# Fitting a minibinder to a molybdopterin converting factor subunit

How can a small protein cover nonpolar side chains while satisfying the polar groups beside them? The target, the small subunit of molybdopterin converting factor from Chloracidobacterium, poses this problem at a site where valines, a proline and an isoleucine lie among serines and charged residues.

Target sequence: MAVTIELSSVYLPLTDNQRAVTVEATTVGEALRKLTEKYTKLSKEIYNGRGLRQPSVSIYVNSRDINTLDDINTRLENGDVVTVVPSVGWKRPYGTI

Starting binder, 63 residues: DRRNRRNRFASAAEFLAFIREFTPAEVAEMFARGLLIGDGLSPADRIFFEPSRAFYRDWARRQ

Predicted complex (target, then binder):
């Protein structure tokens, strides 16, 4: 299964400014593994030291959050788009102007 | 004063850098006034931007 992983602009410094990567994968977990094998700096943004997904990152398949699907076991079809974005509201600094 | 002007973002990175300068209440107010505009964002960045709008709207209602 050839799938496209699209990345939020916040991750470009970690992926040599690549906005999209094509991988062969049958599940979301396999796609993310291949992505982070290629861009090891991104691995620490997506996974903690025990291999669990960081809560600061949200993953979508065709614009559906994988939390509403089978999470990392969500199966992929040819031409699917996996999207990696920051989670809403994660670690926003409490600042003043 | 950029919090009182329309701000059109080219990326989620630009949007995040901008709102980090303000309190959540100020960001919510800017969203409510239509001052944070994301119609030029990539598909991936729109997936982040639109829920952020809802997040701050809901945050403001809990205050």
């Amino acid at each position: 299964m050839a799938v496209t992983i699209e990345l939020s602009s916040v991750y470009l410094p970690l992926t040599d400014n690549q906005r999209a990567v094509t991988v062969e994968a049958t599940t979301v977990g396999e796609a993310l593994r291949k992505l982070t094998e290629k861009y090891t700096k991104l691995s620490k943004e997506i996974y903690n030291g025990r291999g669990l997904r960081q809560p600061s990152v949200s993953i979508y398949v065709n614009s559906r959050d994988i939390n509403t699907l089978d999470d990392i076991n969500t199966r992929l079809e040819n031409g699917d788009v996996v999207t990696v974005v920051p989670s809403v509201g994660w670690k926003r600094p409490y600042g003043t102007i | 004063d950029r919090r009182n002007r329309r701000n059109r973002f080219a990326s989620a990175a630009e949007f995040l850098a901008f709102i980090r300068e303000f309190t959540p209440a100020e960001v919510a107010e800017m969203f409510a006034r239509g001052l944070l505009i994301g119609d030029g964002l990539s598909p991936a960045d729109r997936i982040f931007f639109e829920p952020s709008r809802a997040f701050y709207r809901d945050w403001a209602r809990r205050q």

All structures and effects described here are computed, and none is confirmed by experiment. Each variant mutates the parent, meaning the best binder so far. Residues belong to the binder unless identified as the target's.

## Pro51Phe

What happens when phenylalanine replaces a proline in helix 3?

Prediction: Predicted affinity rises sharply. Pro51 rests against target Val88, whereas Phe51 reaches target Tyr60, and Tyr56 gains contact with target Ile97. The benefit could come from aromatic packing or from removing proline, which lacks the amide hydrogen used in helical hydrogen bonds. This variant becomes the parent.

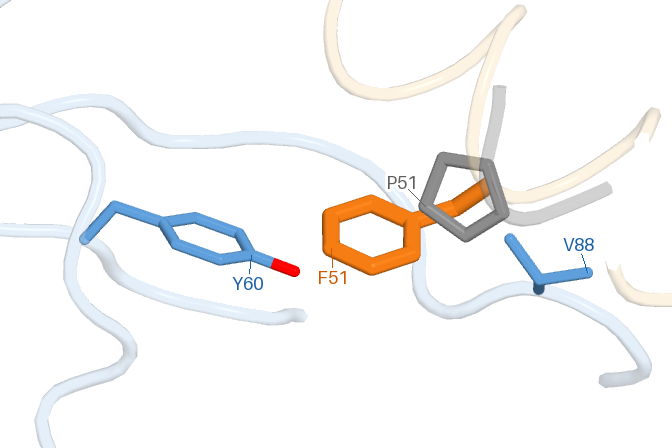
Pro51Phe with target Tyr60 and Val88, showing the old side chain in gray, the new in orange and target residues in blue. Each close-up shows one of several predicted models, with close polar atoms joined by dashes; the text goes by what most predictions agree on, which may be fewer bonds.

## Asn7Gln/Phe51Pro/Ser52Arg

What if proline returns, with a neighboring arginine and a glutamine in strand 1?

Prediction: The variant is predicted to bind far worse and cannot be reliably placed. It removes the ring that meets target Tyr60 and enlarges Ser52, which grazes target Val88 and Ile97; Asn7 has no stable contact. Undoing the previous gain plausibly contributes.

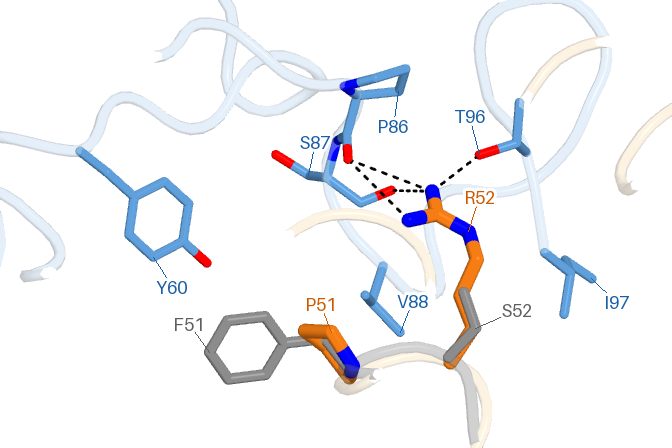
Ser52Arg and Phe51Pro with target residues including Tyr60, Val88 and Ile97.

## Arg57Gln

Does removing a positive charge from helix 3 matter?

Prediction: Predicted affinity falls. Neither residue steadily touches the target, yet packing is lost between Ala13 and target Ser9, and from Ile19 and Tyr56 to target Ile97. Local contacts do not explain these shifts.

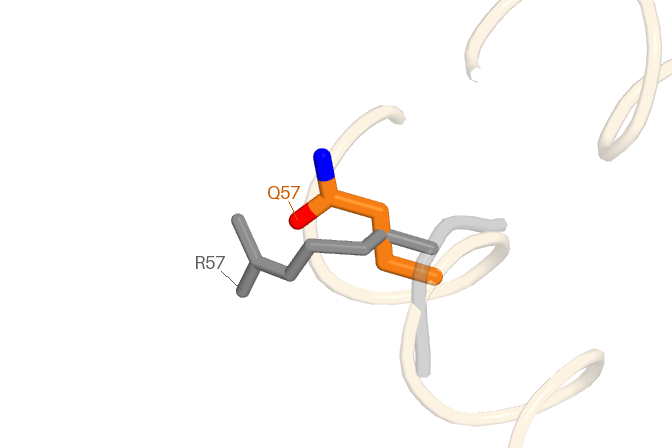
Arg57Gln, with no target residue close enough to draw.

## Thr23Asp

How does an acid fare in the loop after helix 1?

Prediction: Predicted affinity is about unchanged, and the parent stays. Neither side chain engages the target consistently. Ala13 again loses packing with target Ser9, and Tyr56 with target Ile97, suggesting that these contacts are dispensable.

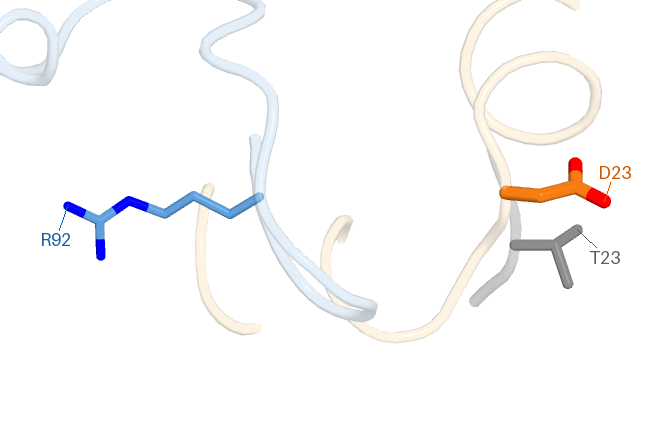
Thr23Asp with target Arg92.

## Pro24Trp/Asp45Tyr/Phe48Trp

What do large aromatics do in helices 2 and 3?

Prediction: The combination is computed to be strongly unfavorable, leaving the binding geometry uncertain. In the parent, Asp45 hydrogen-bonds to target Ser8 and Ser9, Phe48 lies against target Pro86, Val88 and Ile97, and Pro24 has no steady partner. Tyrosine probably cannot reproduce the compact carboxylate's bonds, and tryptophan may crowd the nonpolar patch.

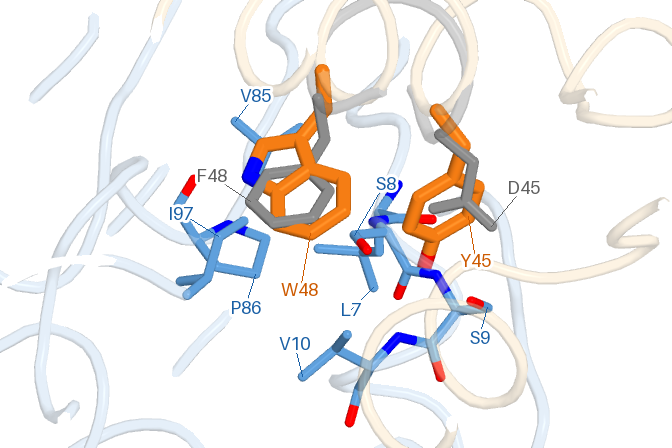
Phe48Trp and Asp45Tyr laid onto the parent's pose, with target residues including Ser8, Ser9 and Pro86.

## Ile19Ala/Phe48Asp/Phe55His

What if hydrophobic residues in helices 1 and 3 become smaller or polar?

Prediction: Predicted affinity decreases steeply, and no dependable complex emerges. Besides Phe48, this removes Ile19, which meets target Ile97, and Phe55, which covers target Val88 and Gly89. Lost hydrophobic burial and the cost of desolvating aspartate are likely causes, though their shares are unknown.

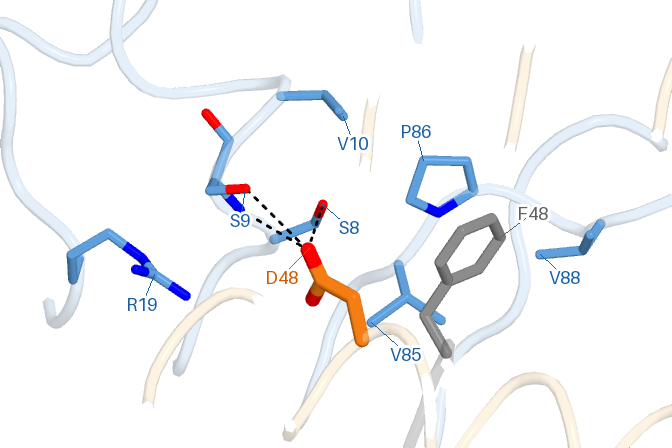
Phe48Asp with target residues including Val85, Pro86 and Val88.

## Leu16Tyr/Phe48Pro/Tyr56Phe

How do the same helices respond to an added ring, a proline and a deleted hydroxyl?

Prediction: The design is predicted to bind much worse, with its placement unresolved. The parent's Leu16, Phe48 and Tyr56 all touch target Ile97, and Tyr56 hydrogen-bonds to its backbone. Phenylalanine cannot make that bond, and Pro48 may distort helix 3, but no single cause is isolated.

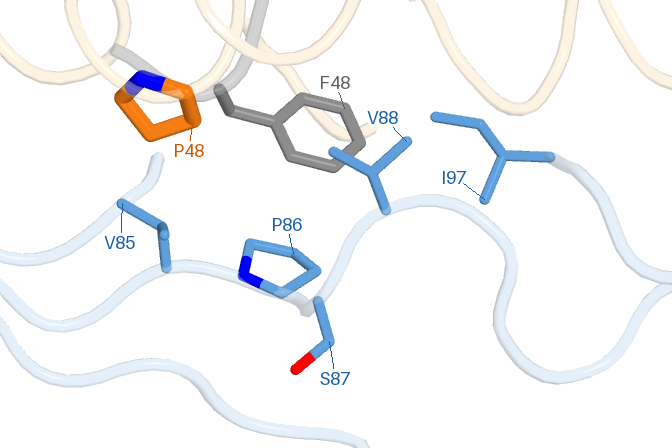
Phe48Pro laid onto the parent's pose, with target residues including Pro86, Val88 and Ile97.

## Arg6Pro/Phe51Ala/Arg57Gln

What follows from trimming position 51 while replacing arginines in a loop and helix 3?

Prediction: Predicted affinity increases greatly. Ala51 only brushes target Tyr60 and Val88, but Ile47 gains contact with target Ser63, and Ser52 with target Val88. Ala13 and Tyr56 shed their seemingly dispensable packing. Positions 6 and 57 lack steady contacts before and after.

A ring at 51 is evidently unnecessary, and helix-friendly alanine may let its neighbors settle closer. Still, the credit cannot be assigned, and Arg57Gln alone is computed to be unfavorable. All three mutations pass into the new parent.

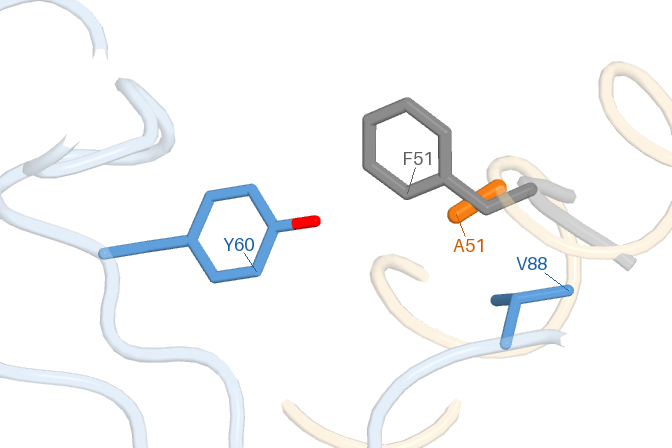
Phe51Ala with target Tyr60 and Val88.

## Ala44Leu/Phe55Leu/Tyr56Trp

What does resizing three side chains along helix 3 do?

Prediction: Predicted affinity falls sharply, with no trustworthy arrangement. In the parent, Ala44 sits against target Glu6 and Leu7, Phe55 covers target Val88 and Gly89, and Tyr56 now hydrogen-bonds to target Arg92. Crowding at the target strand, poorer loop coverage and the missing hydroxyl could each contribute.

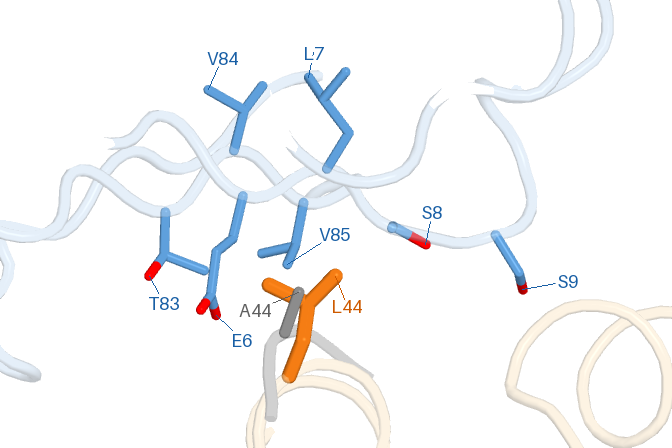
Ala44Leu with target residues including Glu6, Leu7 and Thr83.

## Ile19Tyr/Arg20Met/Ala44Ile

How does a branched residue at 44 combine with two helix 1 mutations?

Prediction: The set is computed to be highly unfavorable. Ile44 adds target Ser8 and Thr83 to alanine's contacts, but Ile47 loses target Ser63 and Phe48 loses target Val85. Positions 19 and 20 both leave target Ile97, with Met20 merely grazing target Lys91. Extra contact at one spot may pry others apart.

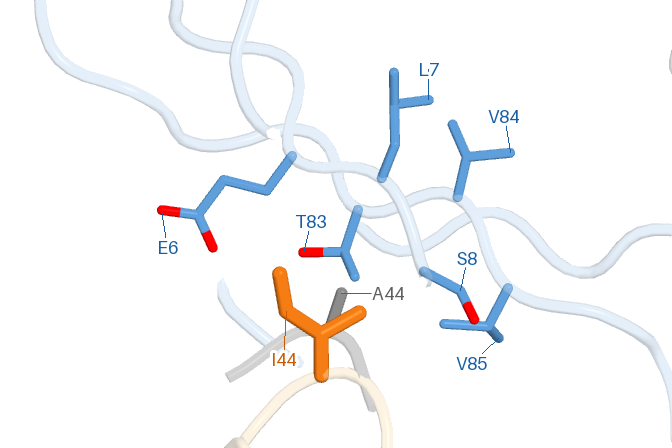
Ala44Ile with target residues including Glu6, Leu7, Ser8 and Thr83.

## Ala13Leu

What does a larger hydrophobic residue do at this helix 1 position?

Prediction: Predicted affinity holds roughly level. Alanine's backbone hydrogen bond to target Ser9 gives way to leucine packing against target Ser9 and Val10, perhaps an even trade. The parent is kept.

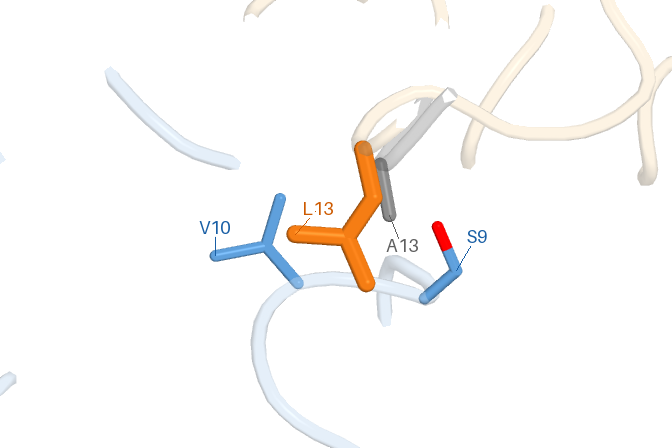
Ala13Leu with target Ser9 and Val10.

## Ala13Ser

And a small polar residue there?

Prediction: The mutation is computed to be about neutral and is not adopted. Serine keeps the hydrogen bond to target Ser9, which uses the binder's backbone and so presumably needs no help from a hydroxyl.

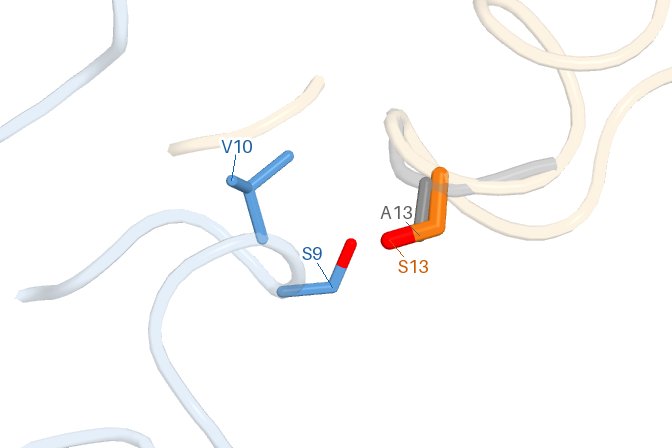
Ala13Ser with target Ser9 and Val10.

## Trp59Tyr

Does ring size matter late in helix 3?

Prediction: The variant is predicted to bind about as well as the parent, which stays. Neither ring makes lasting contact with the target, a likely reason for the tolerance.

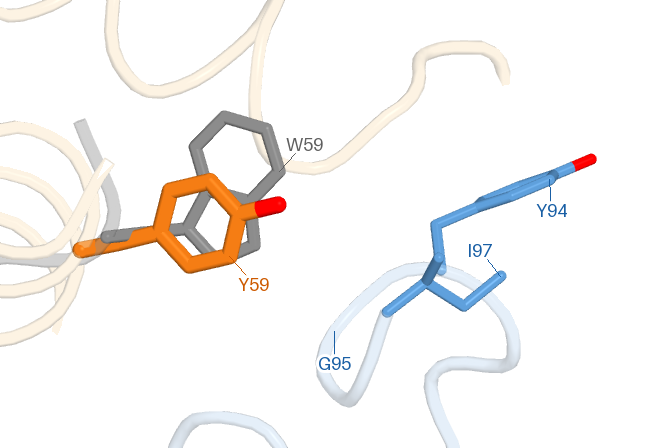
Trp59Tyr with target Tyr94, Gly95 and Ile97.

## Ile19Glu

What happens when a helix 1 isoleucine becomes acidic?

Prediction: Predicted affinity decreases greatly, and the binder's position becomes uncertain. Ile19 meets target Ile97, hydrocarbon against hydrocarbon. A carboxylate is costly to bury, so it probably disrupts this contact or the binder's own packing.

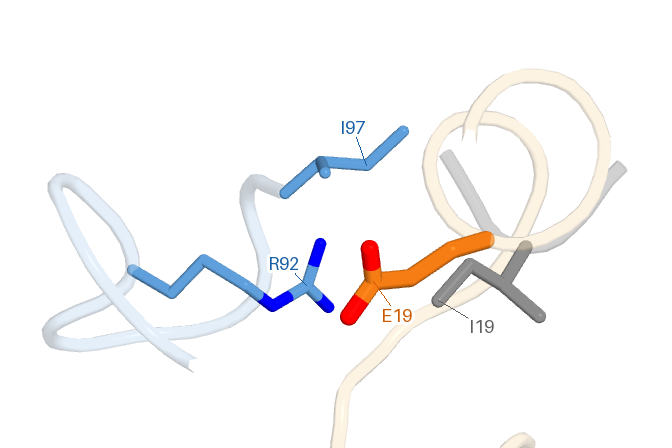
Ile19Glu laid onto the parent's pose, with target Arg92 and Ile97.

## Ala12Thr/Arg20Met/Ser52Thr

How do two threonines and a methionine fare in helices 1 and 3?

Prediction: Predicted affinity scarcely moves, and the parent is retained. Thr12 keeps the backbone bond to target Ser9 and adds contact with target Val10, while Thr52, like serine, touches target Val88. Met20 loses target Ile97, and Ala13 its bond to target Ser9. Gains and losses may cancel.

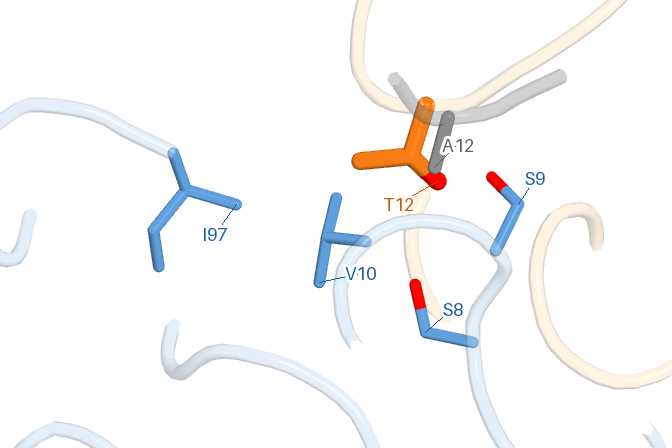
Ala12Thr with target Ser8, Ser9, Val10 and Ile97.

## Asp45Glu

What does one extra methylene do to this helix 3 acid?

Prediction: The binder is predicted to bind far worse, without a well-defined orientation. Asp45 hydrogen-bonds to target Ser8 and Ser9, including the latter's backbone. Because glutamate keeps the charge, the result suggests that this network depends on precise reach.

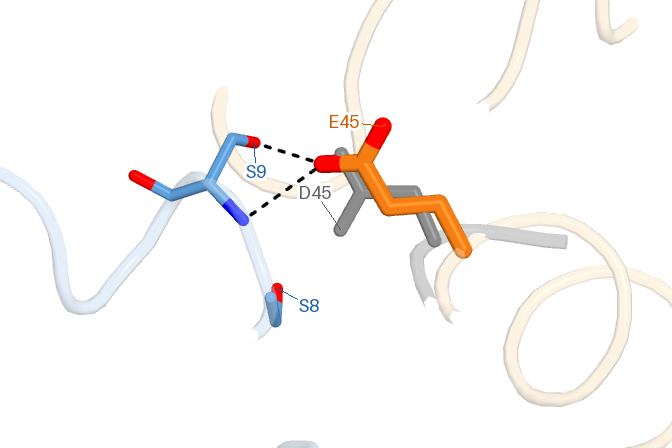
Asp45Glu with target Ser8 and Ser9.

## Ala44Arg

What if a long, positive side chain enters early in helix 3?

Prediction: Predicted affinity falls steeply, and no convincing complex forms. A salt bridge to target Glu6 might seem available, but alanine already sits against that residue and target Leu7. Lack of room would fit the leucine and isoleucine variants too.

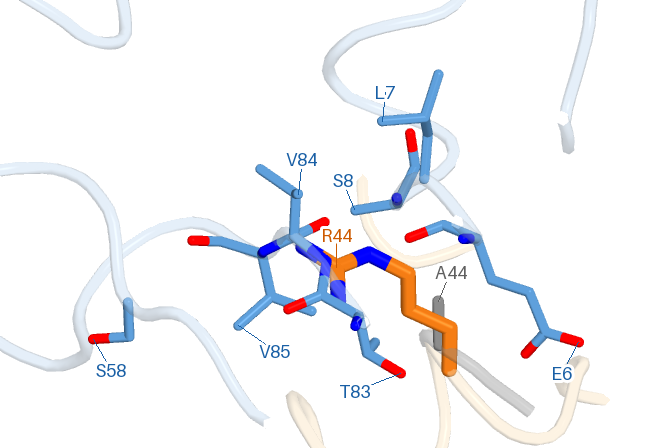
Ala44Arg laid onto the parent's pose, with target residues including Glu6, Leu7 and Thr83.

## Ala12Leu/Ala13Leu/Asp45Phe

What comes of adding hydrophobic bulk to helices 1 and 3?

Prediction: The change is computed to be very unfavorable. The leucines exchange backbone bonds to target Ser9 for packing, Leu12 with target Pro86 and Leu13 with target Ser9 and Val10. Phe45 finds no steady partner, and Ala44 shifts from target Glu6 and Leu7 to target Ser8. Since Ala13Leu alone is neutral, losing the aspartate's hydrogen bonds is a likelier cause, though Leu12 may contribute.

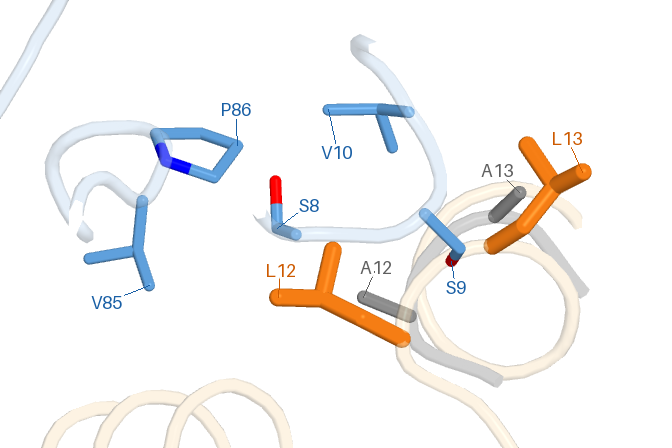
Ala12Leu and Ala13Leu with target residues including Ser9, Val10 and Pro86.

## Thr23Leu/Ser42Tyr/Pro43Asn

What happens when two loop residues and the start of helix 3 change?

Prediction: Predicted affinity decreases sharply, leaving the binding mode in doubt. Thr23 has no stable contact, Ser42 only skims target Arg19, and Pro43 just reaches target Glu6. These contacts explain little; the mutations may instead disturb the turn that positions Ala44 and Asp45.

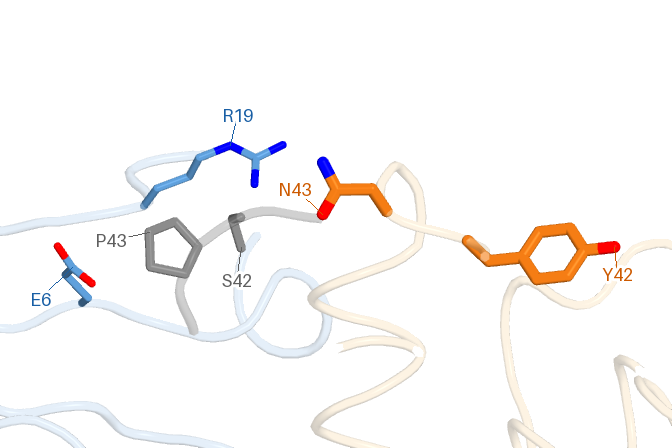
Pro43Asn and Ser42Tyr laid onto the parent's pose, with target Glu6 and Arg19.

## Arg6Pro/Pro51Ala/Arg57Gln and what the target wants

The best design overall differs from the start by these three mutations and is predicted to bind far better, with a confidently modelled interface.

Final sequence: DRRNRPNRFASAAEFLAFIREFTPAEVAEMFARGLLIGDGLSPADRIFFEASRAFYQDWARRQ

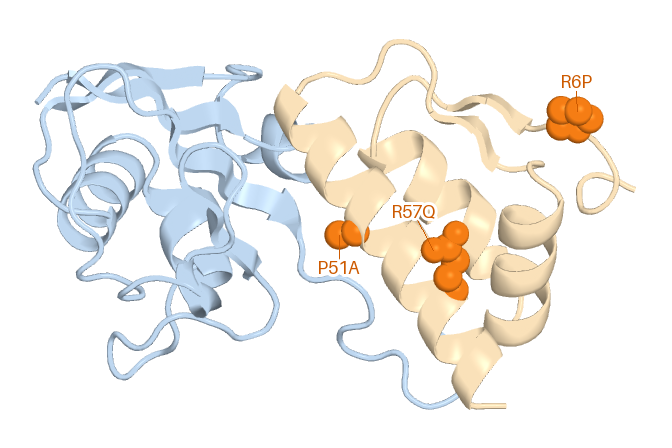
The final complex, with the target pale blue, the binder pale orange and side chains that differ from the start as orange spheres.

The predictions favor an interface carried mainly by helix 3. Single mutations support a short carboxylate at 45 for target Ser8 and Ser9, a small residue at 44 against target Glu6 and Leu7, and, in helix 1, a nonpolar residue such as Ile19 against target Ile97.

Combined mutations suggest, less directly, keeping Phe48 and Phe55 over the target's stretch from Val85 to Gly89, and Tyr56 for target Arg92. Ile47 contacts target Tyr60, Ser63 and Thr83 but is untested. At 51, designs with alanine or phenylalanine are predicted to bind better than those with proline, while positions 13 and 59 tolerate the single substitutions tried.

The predictions disfavor bulk at 44, longer or aromatic side chains at 45, charge in the hydrophobic contacts and, tentatively, remodelling the entry to helix 3.